# Reading a minibinder interface on signal peptidase I

The target is signal peptidase I, and the sequence shown may be just one domain of it. The site is a helical face bordered by a short stretch of strand and nearby loops. The binder, a 90-residue miniprotein, lays its β-sheet against it.

Target sequence: MEITPVKMLDLPQIMAIEKSGFSEAEAGSEAAYRERIEKLADTFLVARDGAVVLGFIVGPAVGARYIEDEMFVETPTNLPRGGHQLVFTLAVSPLARHQQIGSQLLTALAEKAQADGRTSMALTCLERLIPFYERNGFINQGVANSEHAGENWYNLEKVWD

Starting binder: MTAEEVEEILREKESKLAGREGFTAKFVNYDEFLVLQMESDDGNIFLIQVAKEDDKLSLTLFVTDMPEEYKDVYDEFLEIAKELEEKISE

Predicted complex (target, then binder):
């Protein structure tokens, strides 16, 4: 297993993993993911065994400290350096779940963000995932938005020097 | 074997798979690679991807999960992959 920047060849497998983990209403479109590969290539990492995708992590590096809804409407352009790393999606293939690939992807993106001078990494998650992110060094910042079917979403943030 | 010949085979397999109840079969030509995909109604995905690289073709078989009730679909995809791999290597 290795973690590399995304390749356009990964798109069909990325879409398959996305669809397996989300409802049709929640899943990002193929067009959206093609745009993310093109615009966010520097911060779009894939865990793989050769040509087989095991999981991926993607999000923009921007001036905003937390995720904003308009970022899902129009994909931001990455800052070359500085700013904050956000995470739109962390997804792992069902067949690869017990290999700690999610934690390895978080670590890899955090290390990249630090090397690029970003000062934090942030995401939103459902309450049941908070322990997972806390084990990965994130701190719960509280309720972010509850628009998704009455479920609370939480801002999680990892900060470094 | 050429990418055009592989596409012809994958479209034929798509046609045969399209009659399977509870699934959606789809072939897509992405220019740099070819994809035959089958998705179950509950979101399980089987795909064969053939990449075009420097006059060579390479094949990847991918699945999102392997539930027992879909073993026959997986076996069919495995047979398709083996057939293509043999022809590509000729």
């Amino acid at each position: 297993m290795e973690i590399t920047p995304v390749k356009m060849l990964d798109l069909p497998q990325i879409m398959a993993i996305e669809k397996s983990g989300f409802s049709e209403a929640e899943a990002g479109s193929e067009a959206a993911y093609r745009e993310r590969i093109e615009k966010l290539a520097d911060t779009f990492l894939v865990a793989r065994d050769g040509a087989v995708v095991l999981g991926f992590i993607v999000g923009p590096a921007v001036g905003a400290r937390y995720i904003e809804d308009e970022m899902f409407v129009e994909t931001p352009t990455n800052l070359p350096r500085g700013g904050h790393q956000l995470v739109f999606t962390l997804a792992v293939s069902p067949l690869a779940r017990h290999q700690q690939i999610g934690s390895q992807l978080l670590t890899a993106l955090a290390e990249k963000a630090q090397a690029d001078g970003r000062t934090s990494m942030a995401l939103t998650c459902l309450e049941r995932l908070i322990p997972f992110y806390e084990r990965n060094g994130f701190i719960n910042q509280g309720v972010a938005n509850s628009e998704h079917a009455g479920e609370n979403w939480y801002n999680l943030e990892k900060v470094w020097d | 074997m050429t990418a055009e010949e592989v596409e012809e085979i994958l479209r034929e397999k798509e046609s045969k798979l399209a009659g399977r109840e509870g699934f959606t079969a789809k072939f897509v030509n992405y220019d740099e690679f070819l994809v035959l995909q089958m998705e179950s109604d509950d979101g399980n995905i089987f795909l064969i991807q053939v990449a075009k690289e420097d006059d060579k073709l390479s094949l990847t078989l991918f699945v999102t999960d392997m539930p027992e009730e879909y073993k026959d679909v997986y076996d069919e995809f495995l047979e398709i992959a083996k057939e293509l791999e043999e022809k590509i290597s000729e």

All structures and binding outcomes here are computed, and none has been measured. Every substitution is in the binder, and each trial modifies, and is compared with, the best design so far.

## Across the sheet

Trial 1. What do N29D, F33V, Q49E and M66F do together?

Result: They are expected to hurt greatly, and no reliable pose emerges. In the starting binder, Phe33 on strand 2 covers target Met8, Leu9 and Pro12, while Gln49 on strand 3 hydrogen-bonds to the backbone of target Leu9. Valine covers less and glutamate cannot donate a hydrogen bond, so either could contribute.

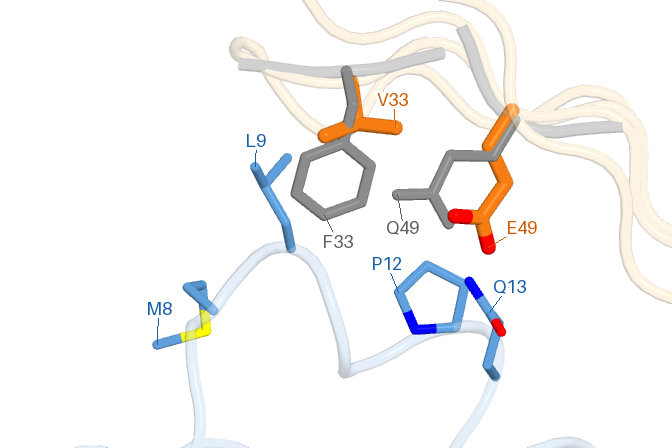
Q49E and F33V near target Met8, Leu9, Pro12 and Gln13, with old side chains gray, new ones orange and target residues blue. Each close-up shows one of several predicted models, with close polar atoms joined by dashes; the discussion ignores those that don't recur across predictions.

Trial 2. How does the binder fare with I45E, L47M, Q49V and M66G?

Result: Predicted binding is far worse, with no dependable placement. On strand 3, Ile45 rests against target Ala16 and Lys19, and Leu47 against Pro12 and Gln13. A charge beside Ala16 may be costly, as may losing the binder's Gln49 amide, but the effects cannot be separated.

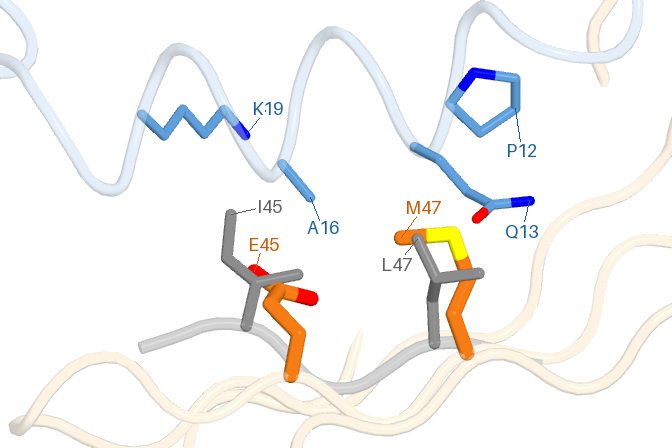
L47M and I45E beside target Pro12, Gln13, Ala16 and Lys19.

Trial 3. What follows from Y30H, G43A, Q49M and D65E?

Result: The modelled interaction gets much weaker and the pose becomes uncertain. The binder's loop residue Tyr30 lies against target Glu30 and hydrogen-bonds to it. Histidine may not reach as far, and methionine cannot replace Gln49's hydrogen bond. Binder Gly43 and Asp65 only graze the target beforehand.

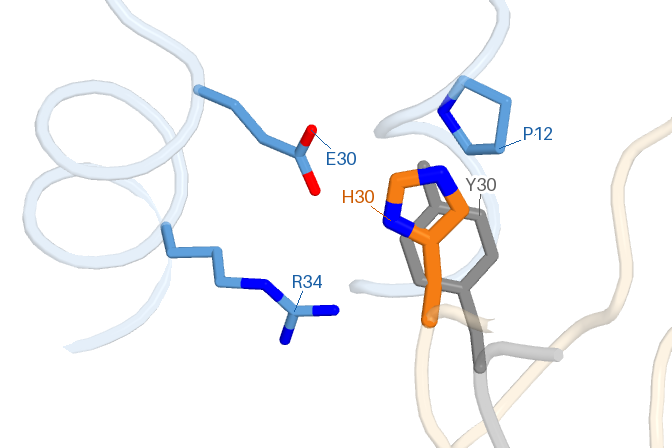
Y30H with target Pro12, Glu30 and Arg34.

## Strand 4 and the loop beyond

Trial 4. Does D65M change the prediction?

Result: Predicted binding is about the same, and the substitution is not kept. The binder's Asp65 skims target Leu95, whereas methionine settles against Pro94. Nonpolar contact at this edge apparently adds little.

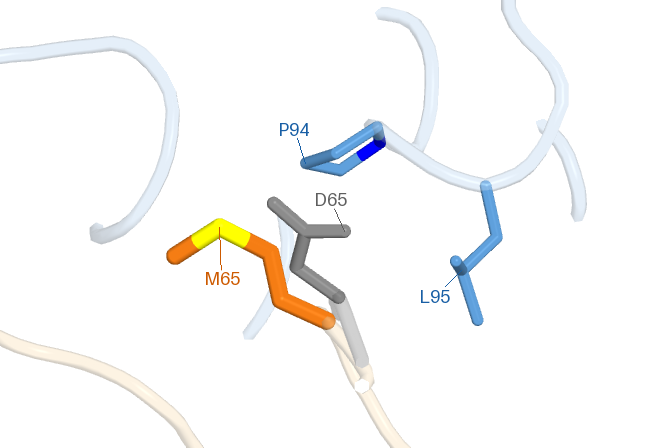
D65M next to target Pro94 and Leu95.

Trial 5. What about E39F, L47T and F62Y?

Result: This is expected to be a much weaker binder, and it lacks a trustworthy pose. Phenylalanine cannot form the salt bridge between binder Glu39 and target Lys19, and threonine is smaller and more polar than leucine. Tyrosine adds a hydroxyl where binder Phe62 meets target Gln13, Ala16 and Ile17. Any of these might matter.

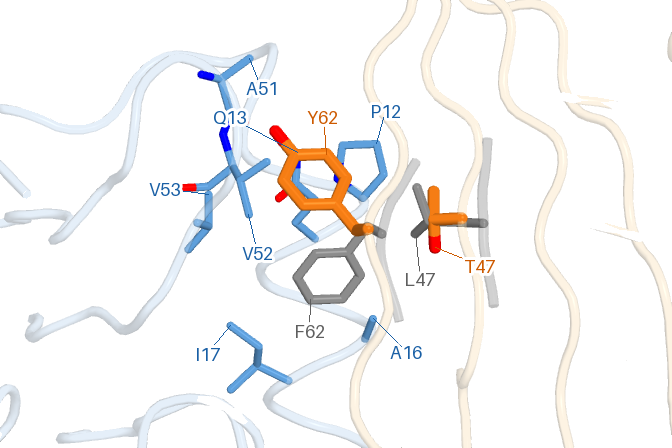
F62Y and L47T among target Pro12, Gln13, Ala16 and Ile17.

Trial 6. What happens with F62L alone?

Result: The binder is predicted to bind far worse and cannot be placed with confidence. Leucine is still hydrophobic, which suggests that the patch around target Gln13, Ala16 and Ile17 needs the size and flat shape of phenylalanine.

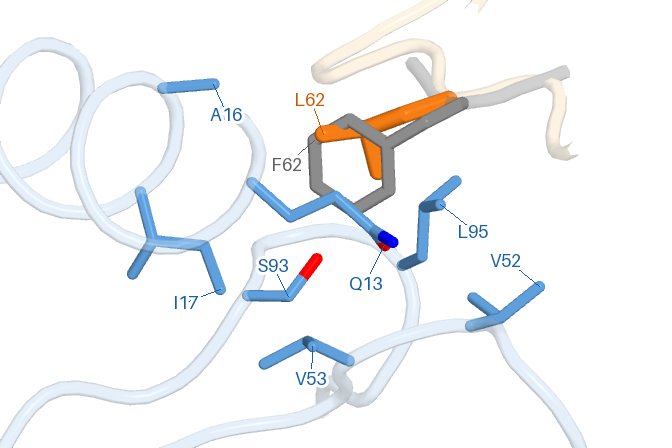
F62L facing target Gln13, Ala16 and Ile17.

Trial 7. How do E32Q, L47Y, F62P and M66W perform?

Result: The set is expected to hurt badly, leaving the pose unresolved. Proline removes the binder's Phe62 ring and a backbone hydrogen-bond donor from strand 4, while tyrosine may crowd target Pro12 and Gln13. Binder Glu32 and Met66 have little or no target contact to lose.

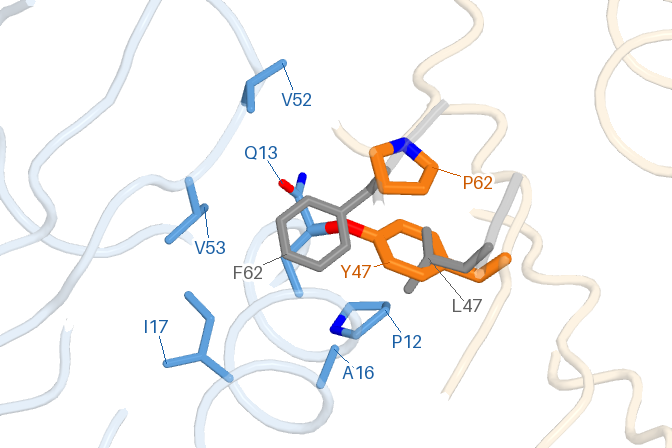
L47Y and F62P near target Pro12, Gln13, Ala16 and Ile17.

Trial 8. What is the effect of T64F?

Result: The modelled interaction weakens sharply, and no convincing complex forms. The binder's Thr64 sits against target Ala16 and Ser20. A phenyl ring is probably too large for that space.

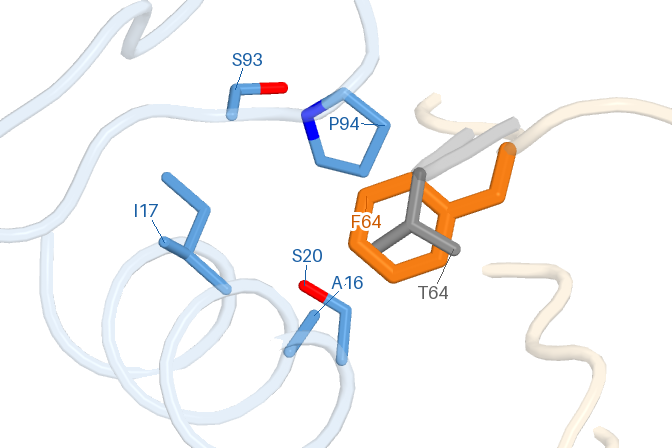
T64F with target Ala16, Ile17 and Ser20.

## The rim and its surroundings

Trial 9. What does G43K, on strand 3, do?

Result: It is expected to help, and joins the best design so far. Glycine brushes target Ser20, and lysine only lightly touches Lys19 and Ser20. Elsewhere, binder Gln49 gains contact with target Pro12, and binder Thr64 forms a backbone-to-backbone hydrogen bond with target Leu95. The benefit may come from slightly different seating.

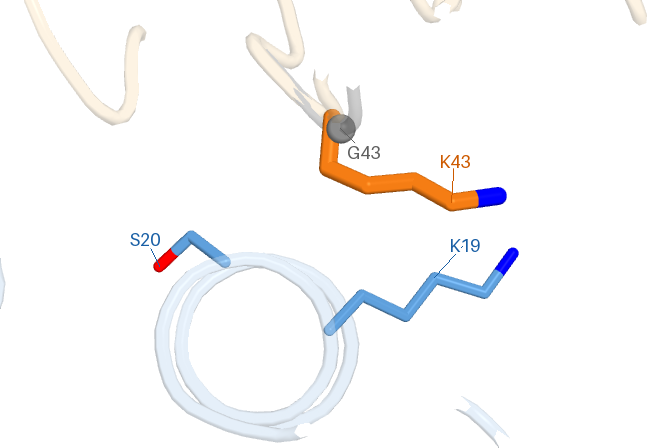
G43K beside target Lys19 and Ser20.

Trial 10. What does K71L, in helix 2, do?

Result: Predicted binding falls steeply, and the pose is no longer reliable. The binder's Lys71 has no lasting contact with the target, so the contacts do not explain this.

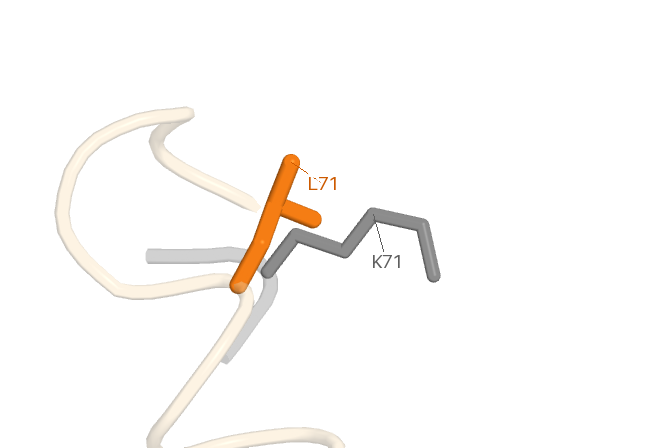
K71L, with no target residue near enough to draw.

Trial 11. How do I45R, T64H and D65W fare?

Result: A far weaker binder is expected, with no secure placement. Arginine brings positive charge toward target Lys19, and tryptophan adds bulk by Pro94. Histidine puts a ring where binder Thr64 touches target Ala16 and Ser20 and makes backbone hydrogen bonds with Ser93 and Leu95. Repulsion and crowding are both plausible.

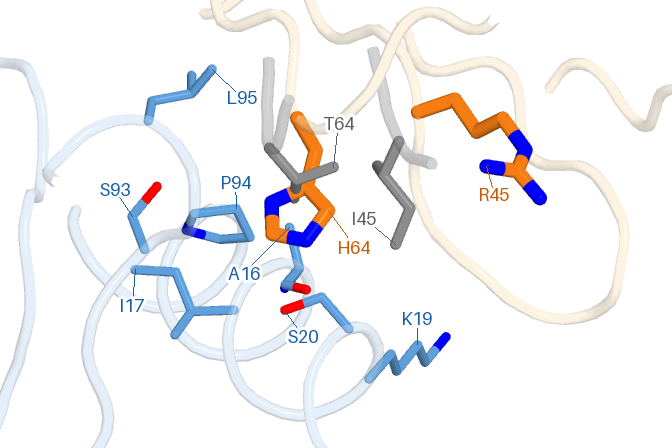
T64H and I45R near target Ala16, Lys19, Ser20, Ser93 and Leu95.

Trial 12. What comes of A51V, T60M and F62I?

Result: The design is predicted to bind much worse, and its pose is doubtful. Binder Ala51, against target Leu9, and binder Thr60, grazing target Gln13, Ala51 and Val52, both grow larger. Losing the Phe62 ring could suffice, given trial 6, though isoleucine is not tested alone.

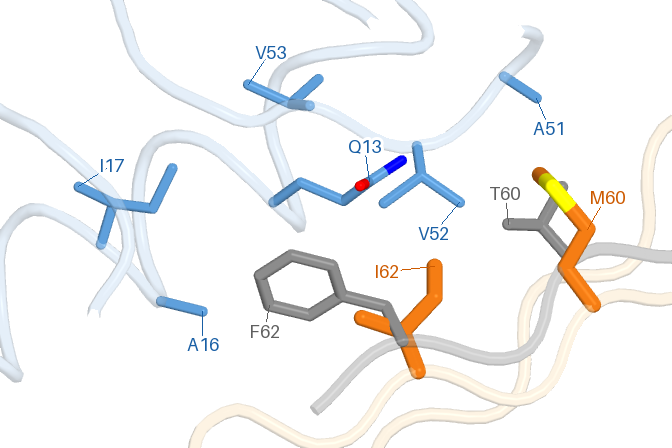
F62I and T60M by target Gln13, Ala16, Ile17, Ala51 and Val52.

Trial 13. And E39Q, L47I and T60Y?

Result: The modelled interaction is much weaker, without a credible pose. Glutamine removes the charge that pairs with target Lys19, isoleucine reshapes the contact with Pro12 and Gln13, and tyrosine may crowd target Ala51 and Val52. No single cause is isolated.

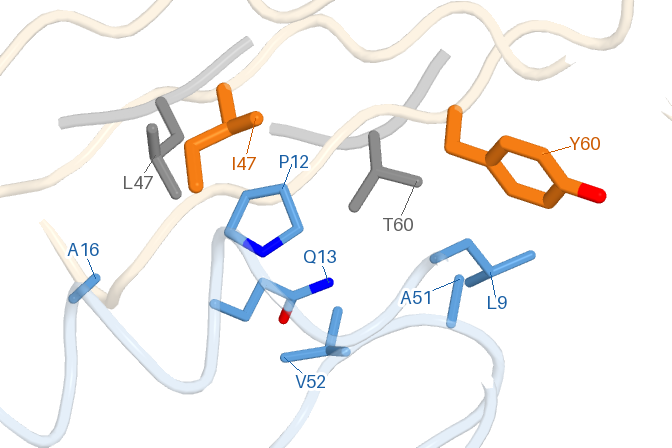
L47I and T60Y near target Pro12, Gln13, Ala51 and Val52.

Trial 14. What does the loop substitution E69G do?

Result: It is expected to hurt. Neither side chain steadily touches the target, yet binder Gln49 loses its contact with target Pro12. Glycine may loosen the loop and shift the binder indirectly.

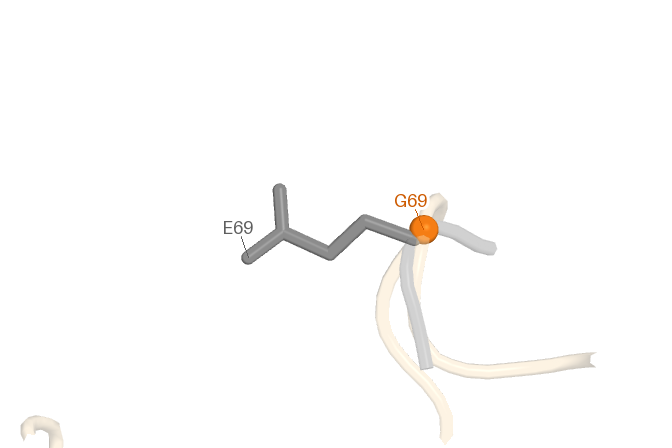
E69G, with no target residue within drawing range.

## Strand 3 and the neighboring sheet

Trial 15. How does the binder respond to N44V, L47I, L57F and E90Q?

Result: It is predicted to bind better, and all four are carried forward. Binder Val44 now reaches target Ala16, Ile47 keeps leucine's contacts with Pro12 and Gln13, and Phe57 and Gln90 stay off the target. Binder Tyr30 and Val63 gain target Pro12 and Leu95 respectively, while Glu39's salt bridge and Ile45's contacts lapse. The credit belongs to the set, but L47I is evidently tolerated here, pointing to its companions in trial 13.

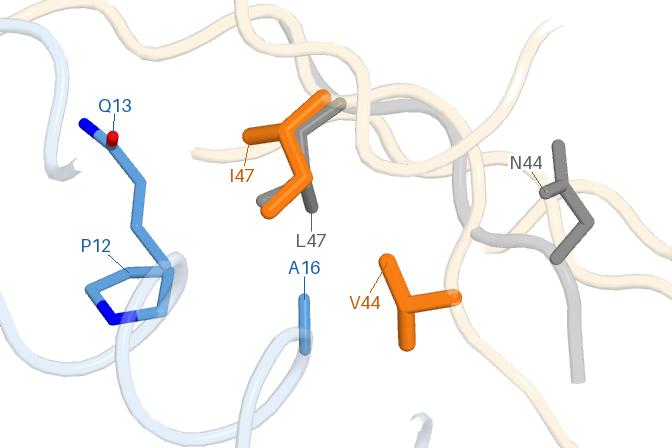
L47I and N44V with target Pro12, Gln13 and Ala16.

Trial 16. What do V44F, I48V and L59V bring?

Result: The modelled interaction gets stronger, making this the best design so far. None of the new side chains holds a target contact, and position 44 leaves Ala16. However, binder Glu39 regains its salt bridge to target Lys19, and Ile45 returns to Ala16 and Lys19. Binder Ile47 loses target Gln13, and Val63 loses Leu95. Repacking within the binder may be repositioning its sheet.

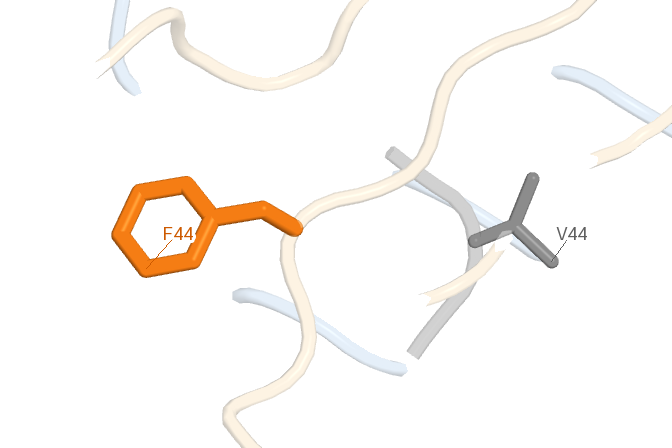
V44F, with no target residue close enough to show.

Trial 17. What happens with Y30V?

Result: Predicted binding is far worse, and the pose cannot be trusted. The binder's Tyr30 both covers target Pro12 and hydrogen-bonds to target Glu30. Valine lacks the reach and the hydroxyl, so both probably count, consistent with the histidine variant in trial 3.

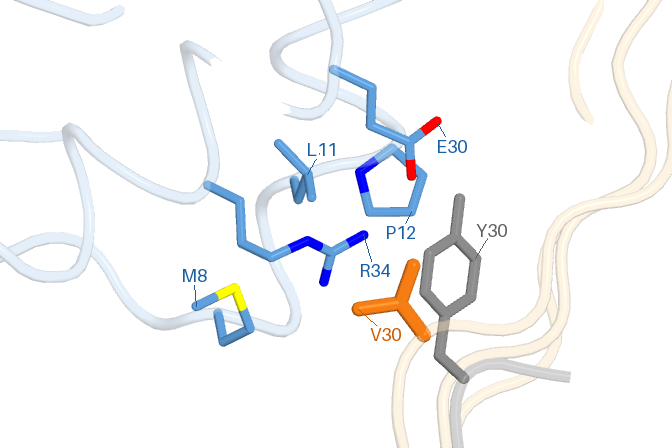
Y30V near target Pro12, Glu30 and Arg34.

Trial 18. What do F33A, E39A, Q49F and F62L do together?

Result: They are expected to hurt severely, and the binder adopts a different pose. Binder Ala33 and Ala39 merely graze target Leu95 and Ala51, while Phe49 moves onto Leu95 and Leu62 onto Pro12 and Gln13. Removing two rings, a salt bridge and a hydrogen bond probably leaves too little to hold the original arrangement.

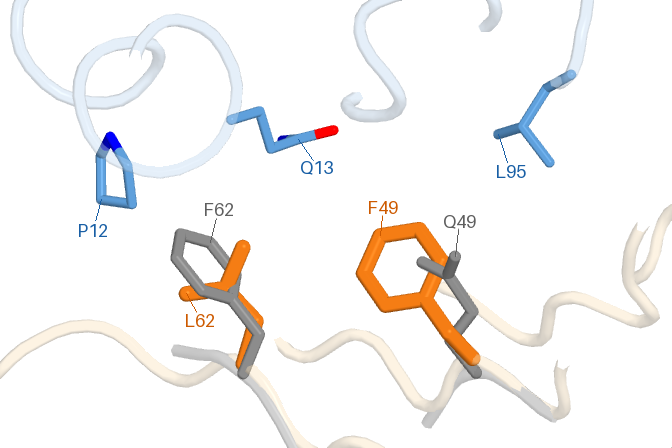
F62L and Q49F with target Pro12, Gln13 and Leu95, the old binder overlaid on the new pose.

## The whole interface

The best design overall comes from trial 16 and carries G43K, N44F, L47I, I48V, L57F, L59V and E90Q. It is predicted to bind far better than the start, with a confidently modelled interface.

Final binder: MTAEEVEEILREKESKLAGREGFTAKFVNYDEFLVLQMESDDKFIFIVQVAKEDDKFSVTLFVTDMPEEYKDVYDEFLEIAKELEEKISQ

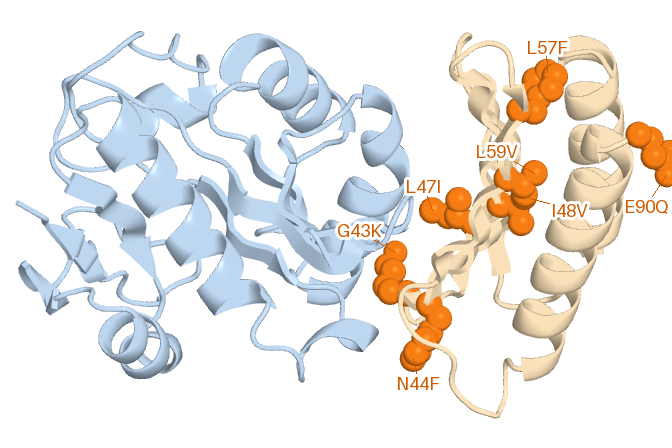
The final complex, with the target pale blue, the binder pale orange and side chains that differ from the start as orange spheres.

The predictions favor three binder residues most clearly, each tested by a single substitution: phenylalanine at 62 over target Gln13, Ala16 and Ile17; tyrosine at 30 spanning target Pro12 and Glu30; and a compact threonine at 64 against target Ala16 and Ser20.

Less directly, they favor nonpolar side chains at binder positions 33, 35, 45 and 47 along the target helix, small ones at 51 and 60, and Gln49 for the backbone of target Leu9. At the rim, binder Glu39 pairs with target Lys19, and in the final model Lys43 forms a salt bridge with target Glu24.

The predictions argue against shrinking the rings at 30 and 62, adding bulk at 64 and, more tentatively, putting charge at 45. Positions away from the target also need care: K71L and E69G weaken predicted binding, while the substitutions in trial 16 together strengthen it.